The target is peptide deformylase, a bacterial enzyme.

Target sequence: MKTTHDILKLGDPKLYQTCEPVLQSELPQVPEWTKQLHEAMEDIRRVYGFGRGIAAPQLGIMKRMFYLNLDRPYVVINPELKNLSSEKFELWDDCMSFPNLFVKVERHQSLTLEYRDENWEKQSWQVDGAISELIQHEYDHLDGVLCTMRAMDEKSFRWRV

Starting binder, 80 residues: KKKFEIVIRVFRPKDSDDDDDLVVVIQQVEVDENGKKKIINEDSGMLIGDESEDDPNLTPEELEKEGYKEIFEQVIEYER

Computed backbone of the complex, before any changes:
């Protein structure tokens, strides 16, 4: 069973690597990857009291996949971000790979997420606000980008109190 | 335009495998025209755990004296 201790932490080399696409032939492996991401997400909620997303590379699964726990679970395979709005907003972003550190970043207000679901069916989802931010955060993990890399200046870091 | 770096450094106590012991140091560095670097801000904290305690900020030198080893460093460049 995956726990918060299995989540790779700031400085782990795997967090900085670009993930490989999931192949359709690998679809039989997706249920096990999903189970692991789900277990880690449930433990994040138990330990920290919140958590809405986790990317596969955060468990060392170096595939272009992430898991969202919102109104329902979303399994997001081989995502592409389209129609990124020119409008952006600032927020203090967090990440379970560095739970005590918040980073002020700029995110696109809206986007269209195109992806394959757990049944390999194409999906298109137009999102804004908090969900747009969440998707950009998880998408970045697939390219080895942490929100620390998106900090704008010395005032963009804050420790959890 | 002035050049700056944000330097993120991660330290681990020697002989510890526990991520709960990781310390992060964040440095803002000013880089002059000749590439000379000066730290203009520095802060540190525990990566995991309860940060409500009154732990003193430790410099990289102080961490090394306390038996920590730097295991990761990332530089983010920006201009202002």
């Amino acid at each position: 069973m995956k726990t918060t201790h299995d989540i790779l932490k700031l400085g782990d080399p795997k967090l900085y690597q670009t993930c490989e696409p999931v192949l359709q032939s690998e679809l039989p492996q997706v249920p096990e990857w999903t189970k692991q991401l789900h277990e880690a997400m449930e433990d994040i909620r138990r330990v920290y009291g919140f958590g809405r997303g986790i990317a596969a590379p955060q468990l060392g699964i170096m595939k272009r996949m992430f898991y969202l726990n919102l109104d329902r679970p979303y399994v997001v395979i081989n995502p592409e971000l389209k129609n990124l709005s020119s409008e952006k907003f600032e927020l203090w972003d967090d990440c379970m790979s560095f739970p005590n550190l918040f980073v002020k970043v700029e995110r696109h207000q809206s986007l269209t997420l195109e992806y394959r679901d757990e049944n390999w069916e194409k999906q298109s989802w137009q999102v804004d606000g908090a969900i747009s931010e969440l998707i950009q955060h998880e998408y970045d993990h697939l390219d080895g980008v942490l929100c620390t890399m998106r900090a704008m200046d010395e005032k963009s870091f804050r420790w959890r109190v | 335009k002035k050049k700056f770096e944000i330097v993120i450094r991660v330290f681990r106590p020697k002989d510890s495998d526990d991520d709960d012991d990781l310390v992060v140091v964040i440095q803002q560095v000013e880089v002059d025209e000749n590439g000379k670097k000066k730290i203009i801000n520095e802060d540190s904290g525990m990566l995991i755990g309860d940060e409500s305690e009154d732990d003193p900020n430790l410099t990289p030198e102080e961490l090394e004296k306390e038996g920590y080893k730097e295991i990761f460093e990332q530089v983010i460049e920006y201009e202002r």

Every structure and every binding outcome described here comes from computer prediction; none has been measured in the laboratory.

## L22E + Y78F

The first variant changes two positions of the starting design, which serves as the first template. L22 sits in the loop between strands 1 and 2, and Y78 lies on strand 4. The consequence of L22E + Y78F is preserved binding, as far as the prediction can tell, so the starting design stays the template. L22 makes only marginal contact with the target's K9, and E22 does little more, grazing K9 and L10. At position 78, the tyrosine packs against the target's D153 and hydrogen-bonds to E154. The phenylalanine gives up that hydrogen bond but spreads its packing over A151, M152, D153 and E154. The likely reading is that the wider packing offsets the lost polar contact, though the two mutations were not separated.

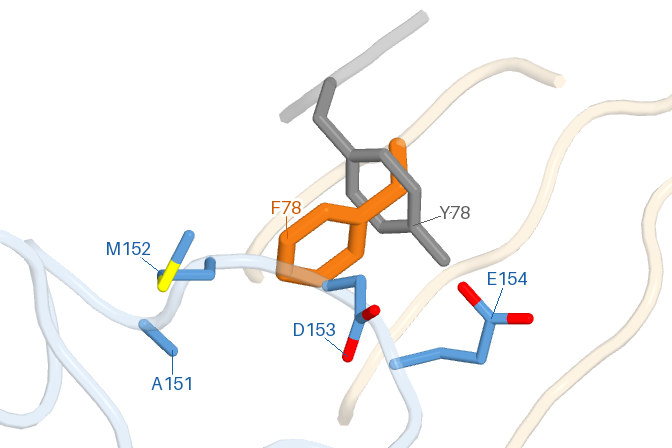
Close-up of Y78F, with the old side chain in gray, the new one in orange and the target's A151, M152, D153 and E154 in blue. Each close-up shows one of several predicted models, with close polar atoms joined by dashes; the discussion ignores those that don't recur across predictions.

## F72H

This mutation is also on strand 4, where the template's F72 packs against the target's G11 and Y16. The F72H variant is likely to bind the target more avidly than the template, by a plain margin in the prediction, and it becomes the new template. H72 still packs on G11 and Y16, and it adds a hydrogen bond to Y16. Nearby, the binder's Q74 now packs on T148 and hydrogen-bonds to both its side chain and its backbone. With only one residue changed, the gain belongs to F72H. A plausible reason is that histidine is aromatic and polar at once, so it can keep the stacking surface while answering the tyrosine's hydroxyl.

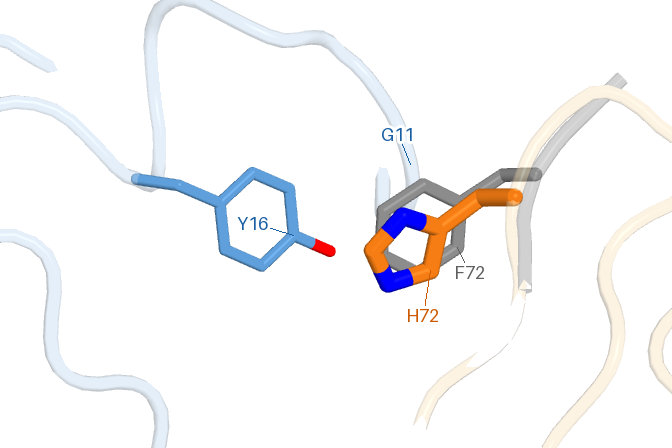
Close-up of F72H with the target's G11 and Y16.

## V10K

V10 sits on strand 1 of the binder and packs against the target's L10. Here it becomes lysine. Set against the template, the V10K variant has a far lower predicted affinity for the target, and the template is unchanged. The valine makes a simple greasy contact. With lysine there, the prediction no longer settles on a reliable placement of the binder, so no new contacts can be read. The probable cause is charge: lysine brings a positive group to a spot that offers a hydrophobic leucine, with the target's own K9 right beside it in sequence.

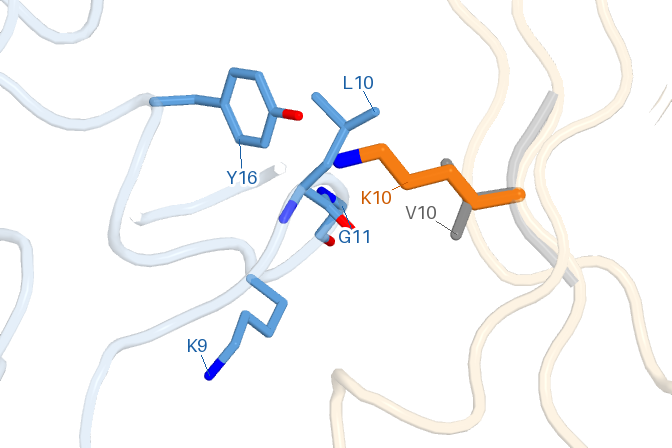
Close-up of V10K, with the variant laid onto the earlier design's pose, beside the target's K9, L10, G11 and Y16.

## M46P

M46 is on strand 3, and what it gives the interface comes from its backbone, which hydrogen-bonds to the target's N100. With M46P in place, predicted binding to the target is about the same as for the template, which therefore stands. P46 keeps the backbone hydrogen bond to N100, and no other contact changes. The methionine side chain was making no listed contact of its own, which probably explains why losing it costs nothing here.

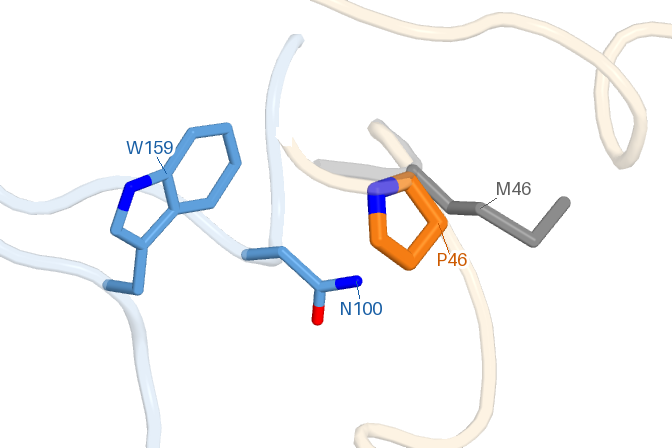
Close-up of M46P with the target's N100 and W159.

## S44W

S44, also on strand 3, lies at the edge of the interface, just within reach of the target's W159. The mutation swaps one of the smaller side chains for the largest. Following S44W, this binder is expected to bind the target about as tightly as the template, and the template does not change. W44 has no firmer hold on W159 than the serine had. Two tryptophans might be expected to stack, but none of that appears in the predicted contacts. The extra aromatic surface seems to go unused.

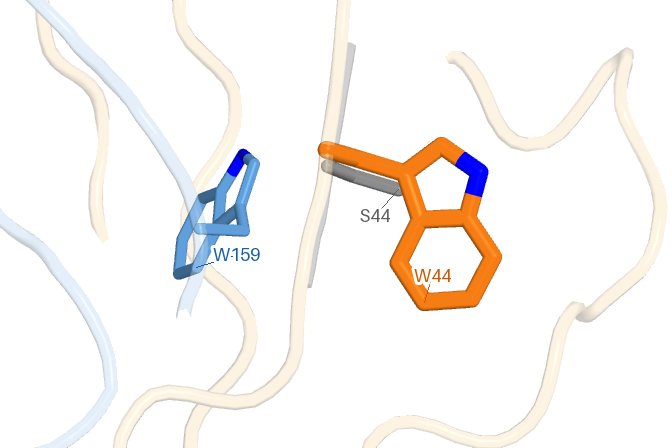
Close-up of S44W with the target's W159.

## I6V + I76L

Both mutations exchange one aliphatic side chain for another: I6 on strand 1, which packs on the target's D153, E154 and F157, and I76 on strand 4, which packs on M149. In our computational screen, I6V + I76L was predicted to strengthen binding, by a plain margin, and the double variant becomes the template. V6 keeps E154 and F157 but lets go of D153, while L76 stays on M149. Around them, F4 now packs on E154, I26 reaches W159, and Y78 trades its hydrogen bond to E154 for one to the backbone of A151. Some contacts are lost too, among them I8 with T148 and the hydrogen bond from Q28 to E154. A slight resettling of the hydrophobic face may be what helps, but nothing here says which mutation matters more.

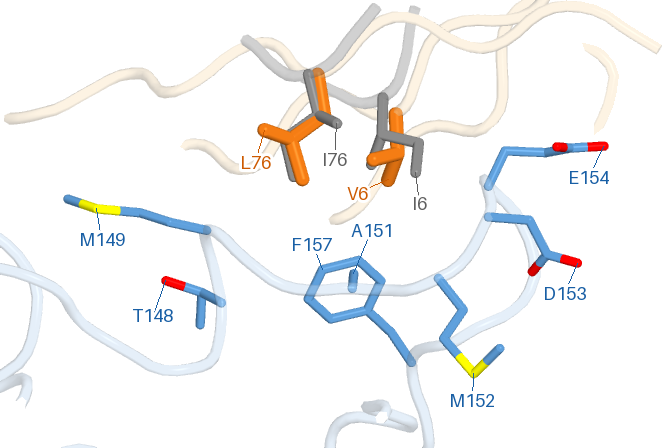
Close-up of I6V + I76L with the target's T148, M149, A151, M152, D153, E154 and F157.

## E5Q + Q28Y

E5 on strand 1 only grazes the target's E154. Q28 on strand 2 packs on E154 and K155. The predicted consequence of E5Q + Q28Y is weakened binding, so the template is kept. Q5 has no lasting contact with the target, and Y28 holds E154 but drops K155. The binder's F4 and Y78 also lose their packing on E154, while I8 picks up T148 and L76 picks up F157. The bulkier tyrosine may disturb its neighbors around E154, though the pair was tested together and the blame cannot be assigned.

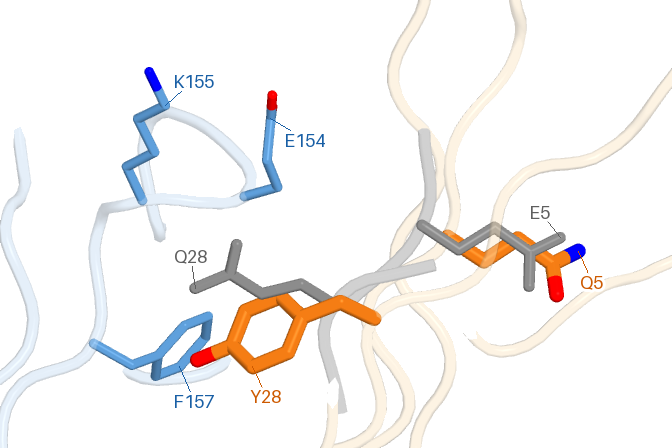
Close-up of E5Q + Q28Y with the target's E154, K155 and F157.

## V10M + L76S

This variant returns to position 10, now with a longer but still hydrophobic side chain, and also turns L76 on strand 4 into serine. It is likely to bind the target less avidly than the template, according to the prediction, and it is not carried forward. M10 keeps the valine's packing on the target's L10. The clearer loss is at position 76, where the leucine packs on M149 and the serine merely brushes T148. A small polar residue offers little to a methionine, which is a reasonable suspicion for the weakening, but V10M was never tested alone.

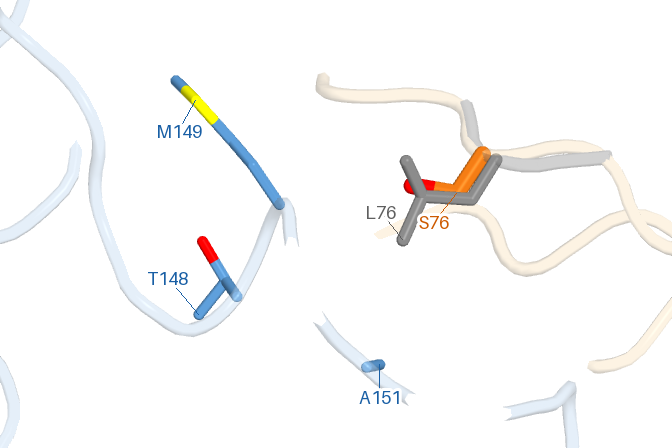
Close-up of L76S with the target's T148, M149 and A151.

## D19Y + Y78K

D19 sits in the loop after strand 1 and packs on the target's K9, an acid beside a base. Y78 packs on A151, M152, D153 and E154 and hydrogen-bonds to the backbone of A151. Measured against the template, the predicted affinity of the D19Y + Y78K variant for the target is lower, and the template stays. Y19 has only a faint contact with K9. K78 hydrogen-bonds to the backbone of A151 and M152, but the tyrosine's broad packing is gone. Lysine does bring a positive charge near two acids, yet no salt bridge appears. The lost aromatic surface is a likely contributor, alongside whatever D19Y costs.

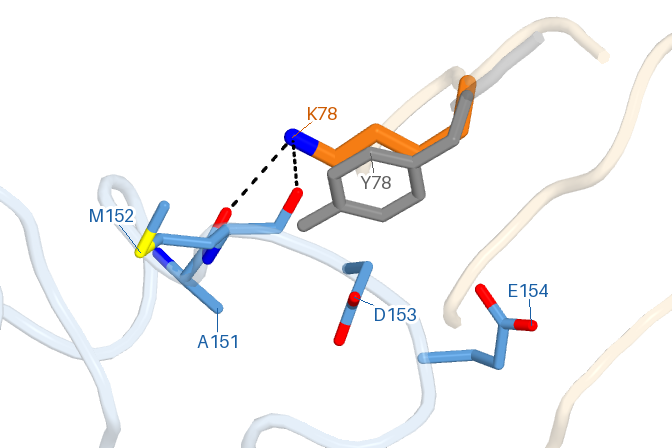
Close-up of Y78K with the target's A151, M152, D153 and E154.

## V10H + M46P

Position 10 now receives histidine, together with the M46P mutation seen earlier. With V10H + M46P in place, binding to the target is predicted to be far weaker than for the template, which remains as it was. H10 packs on the target's L10 and even hydrogen-bonds to its backbone, while P46 keeps its backbone hydrogen bond to N100. The losses are elsewhere: H72 lets go of Y16 entirely, and Q74 loses its hydrogen bond to the backbone of T148. M46P alone was neutral on an earlier template, so suspicion falls on V10H, perhaps because a polar ring suits this greasy contact poorly. That remains an inference.

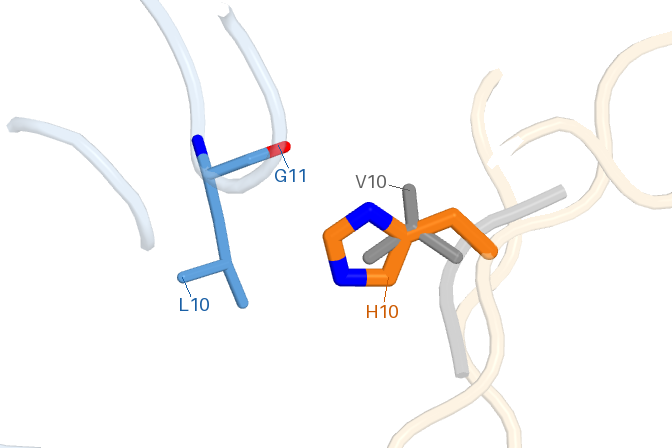
Close-up of V10H with the target's L10 and G11.

## F4P + E51Q

F4, near the start of strand 1, packs on the target's E154. E51, in the loop after strand 3, barely meets N100. Following F4P + E51Q, this binder is expected to bind the target as tightly as the template, so there is no change of template. P4 still packs on E154, and Q51 gains a hydrogen bond to the backbone of R160. That new bond brings no predicted benefit, or else something in the pair cancels it; the contacts do not say which.

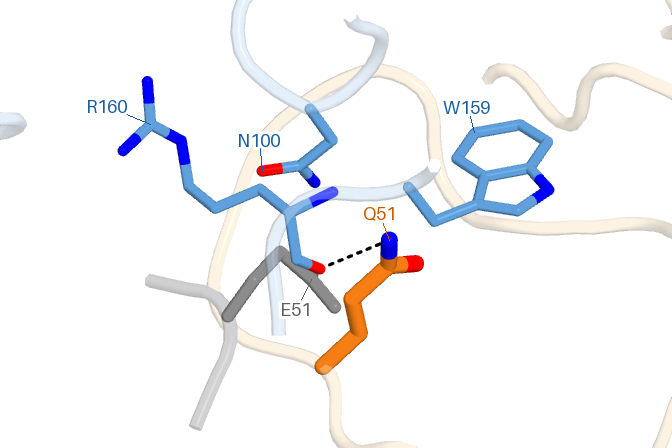
Close-up of E51Q with the target's N100, W159 and R160.

## M46P + E73V

M46P comes up again, this time with E73V on strand 4. E73 has no steady contact with the target. In our computational screen, M46P + E73V was predicted to strengthen binding, plainly though not dramatically, and this variant becomes the template. The contacts do not explain why. P46 repeats the backbone hydrogen bond to N100, V73 touches the target no more than the glutamate did, and G49 even loses a backbone hydrogen bond to Y48. Since M46P alone had been neutral, E73V or the combination may be responsible, but E73V was not tried by itself.

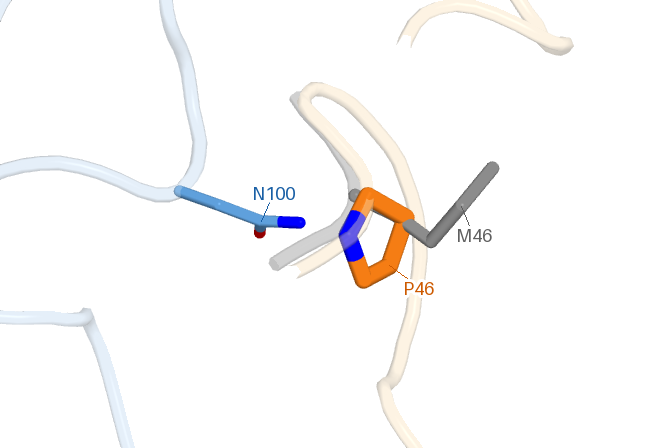
Close-up of M46P with the target's N100.

## D19Y + I48R

D19Y also returns, now paired with I48R. I48 sits in the loop after strand 3 and packs on the target's K9 and P99. The predicted consequence of D19Y + I48R is weakened binding, and the template is retained. Y19 packs on K9 this time, much as the aspartate did. R48 gives up both K9 and P99 for a hydrogen bond to Y48. Its neighbors suffer as well: L47 and G49 each lose a backbone hydrogen bond to N100, and L22 loses K9. Placing a positive arginine where an aliphatic side chain lay against a lysine is a likely part of the problem.

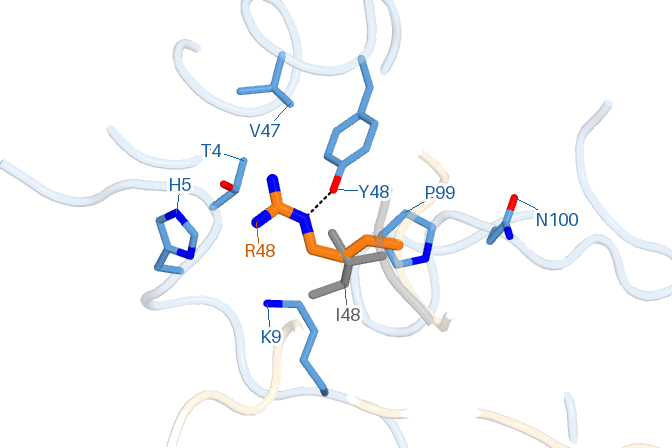
Close-up of I48R with the target's T4, H5, K9, V47, Y48, P99 and N100.

## D43N + L58I

D43 on strand 3 packs on the target's W159 and hydrogen-bonds to it. L58 is in a loop with no steady target contact. The D43N + L58I variant is likely to bind the target about as well as the template, by prediction, and the template carries on. N43 keeps the hydrogen bond to W159 but not the packing, and I58 is as remote as the leucine was. The hydrogen bond evidently does not need the negative charge, which may be why the swap is tolerated.

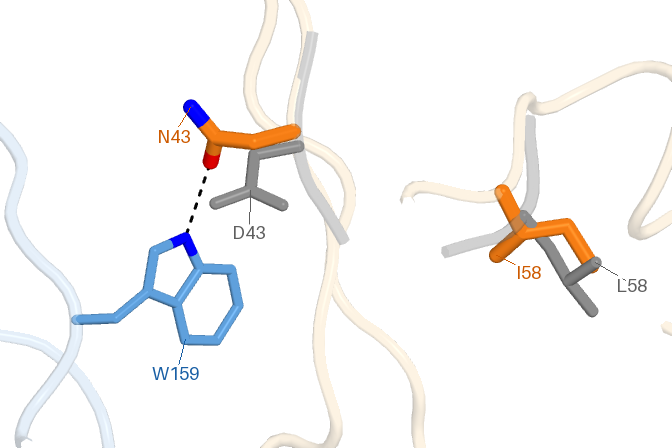
Close-up of D43N + L58I with the target's W159.

## H72T + R80N

Both mutations are on strand 4. H72 packs on the target's G11 and Y16 and hydrogen-bonds to Y16. R80 forms a salt bridge with E154, although it also lies close to the like-charged K155. Compared with the template, the H72T + R80N variant has a far lower predicted affinity for the target, and it is set aside. T72 touches only G11, having lost Y16 altogether. N80 replaces the salt bridge with a hydrogen bond to E154, and Q74 loses part of its hold on T148. Losing an aromatic ring and a charge pair together plausibly accounts for the size of the drop, but their shares are unknown.

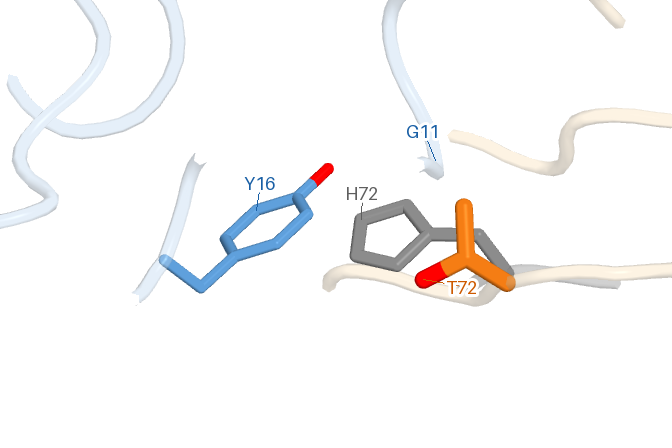
Close-up of H72T with the target's G11 and Y16.

## F4A + L22F

F4 packs on the target's E154, and L22 packs on K9. With F4A + L22F in place, binding to the target is predicted to be weaker than for the template, which is kept. The listed contacts do not show why: A4 still packs on E154 and F22 still packs on K9. Alanine has far less surface to offer than phenylalanine, which may matter, but the pair leaves the cause open.

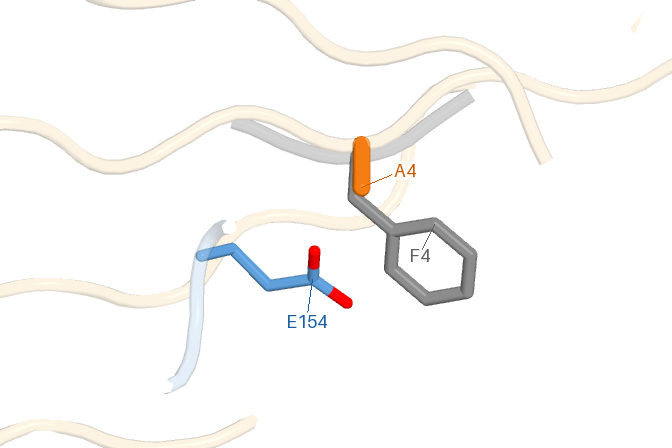
Close-up of F4A with the target's E154.

## The best design

The best design is the M46P + E73V variant, which also carries F72H, I6V and I76L. Its predicted binding is far stronger than that of the starting design, and its modelled interface is confident.

Best binder sequence: KKKFEVVIRVFRPKDSDDDDDLVVVIQQVEVDENGKKKIINEDSGPLIGDESEDDPNLTPEELEKEGYKEIHVQVLEYER

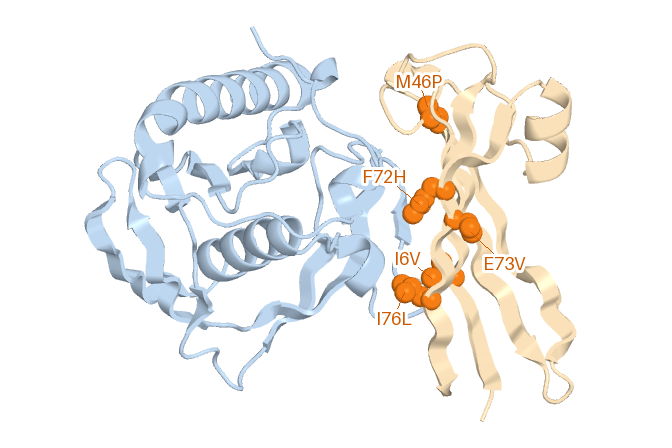
The whole final complex, with the target in pale blue, the binder in pale orange and the side chains that differ from the start as orange spheres.

## What this target wants from a binder

The predictions favor a hydrophobic strand face with polar contacts at chosen points. Position 10 should stay small and aliphatic against the target's L10: lysine alone is predicted to be ruinous, and histidine and methionine both appear in weaker pairs. Positions 6 and 76 suit valine and leucine, facing F157 and M149, and serine at 76 is a doubtful choice.

Position 72 gives the clearest lesson. It favors an aromatic ring that can also hydrogen-bond to Y16, which histidine provides. Position 78 favors a broad aromatic side chain over A151 to E154; phenylalanine appears in a neutral pair, lysine in a weaker one. R80 is worth keeping for its salt bridge with E154, though its loss was tested only alongside H72T.

In the loop after strand 3, the backbone hydrogen bonds of positions 46 to 49 to N100 look valuable, and proline at 46 is compatible with them. Position 48 seems to want an aliphatic side chain against K9 and P99, not a positive charge. D19 is best left acidic near K9, since tyrosine there appears only in weaker pairs. At position 43, a hydrogen bond to W159 seems to suffice, with or without charge.

Finally, added bulk or an added contact is no guarantee: S44W gains nothing in the prediction, and Q28Y sits in a weaker pair. Nor do contacts tell everything, as the unexplained gain with M46P + E73V shows.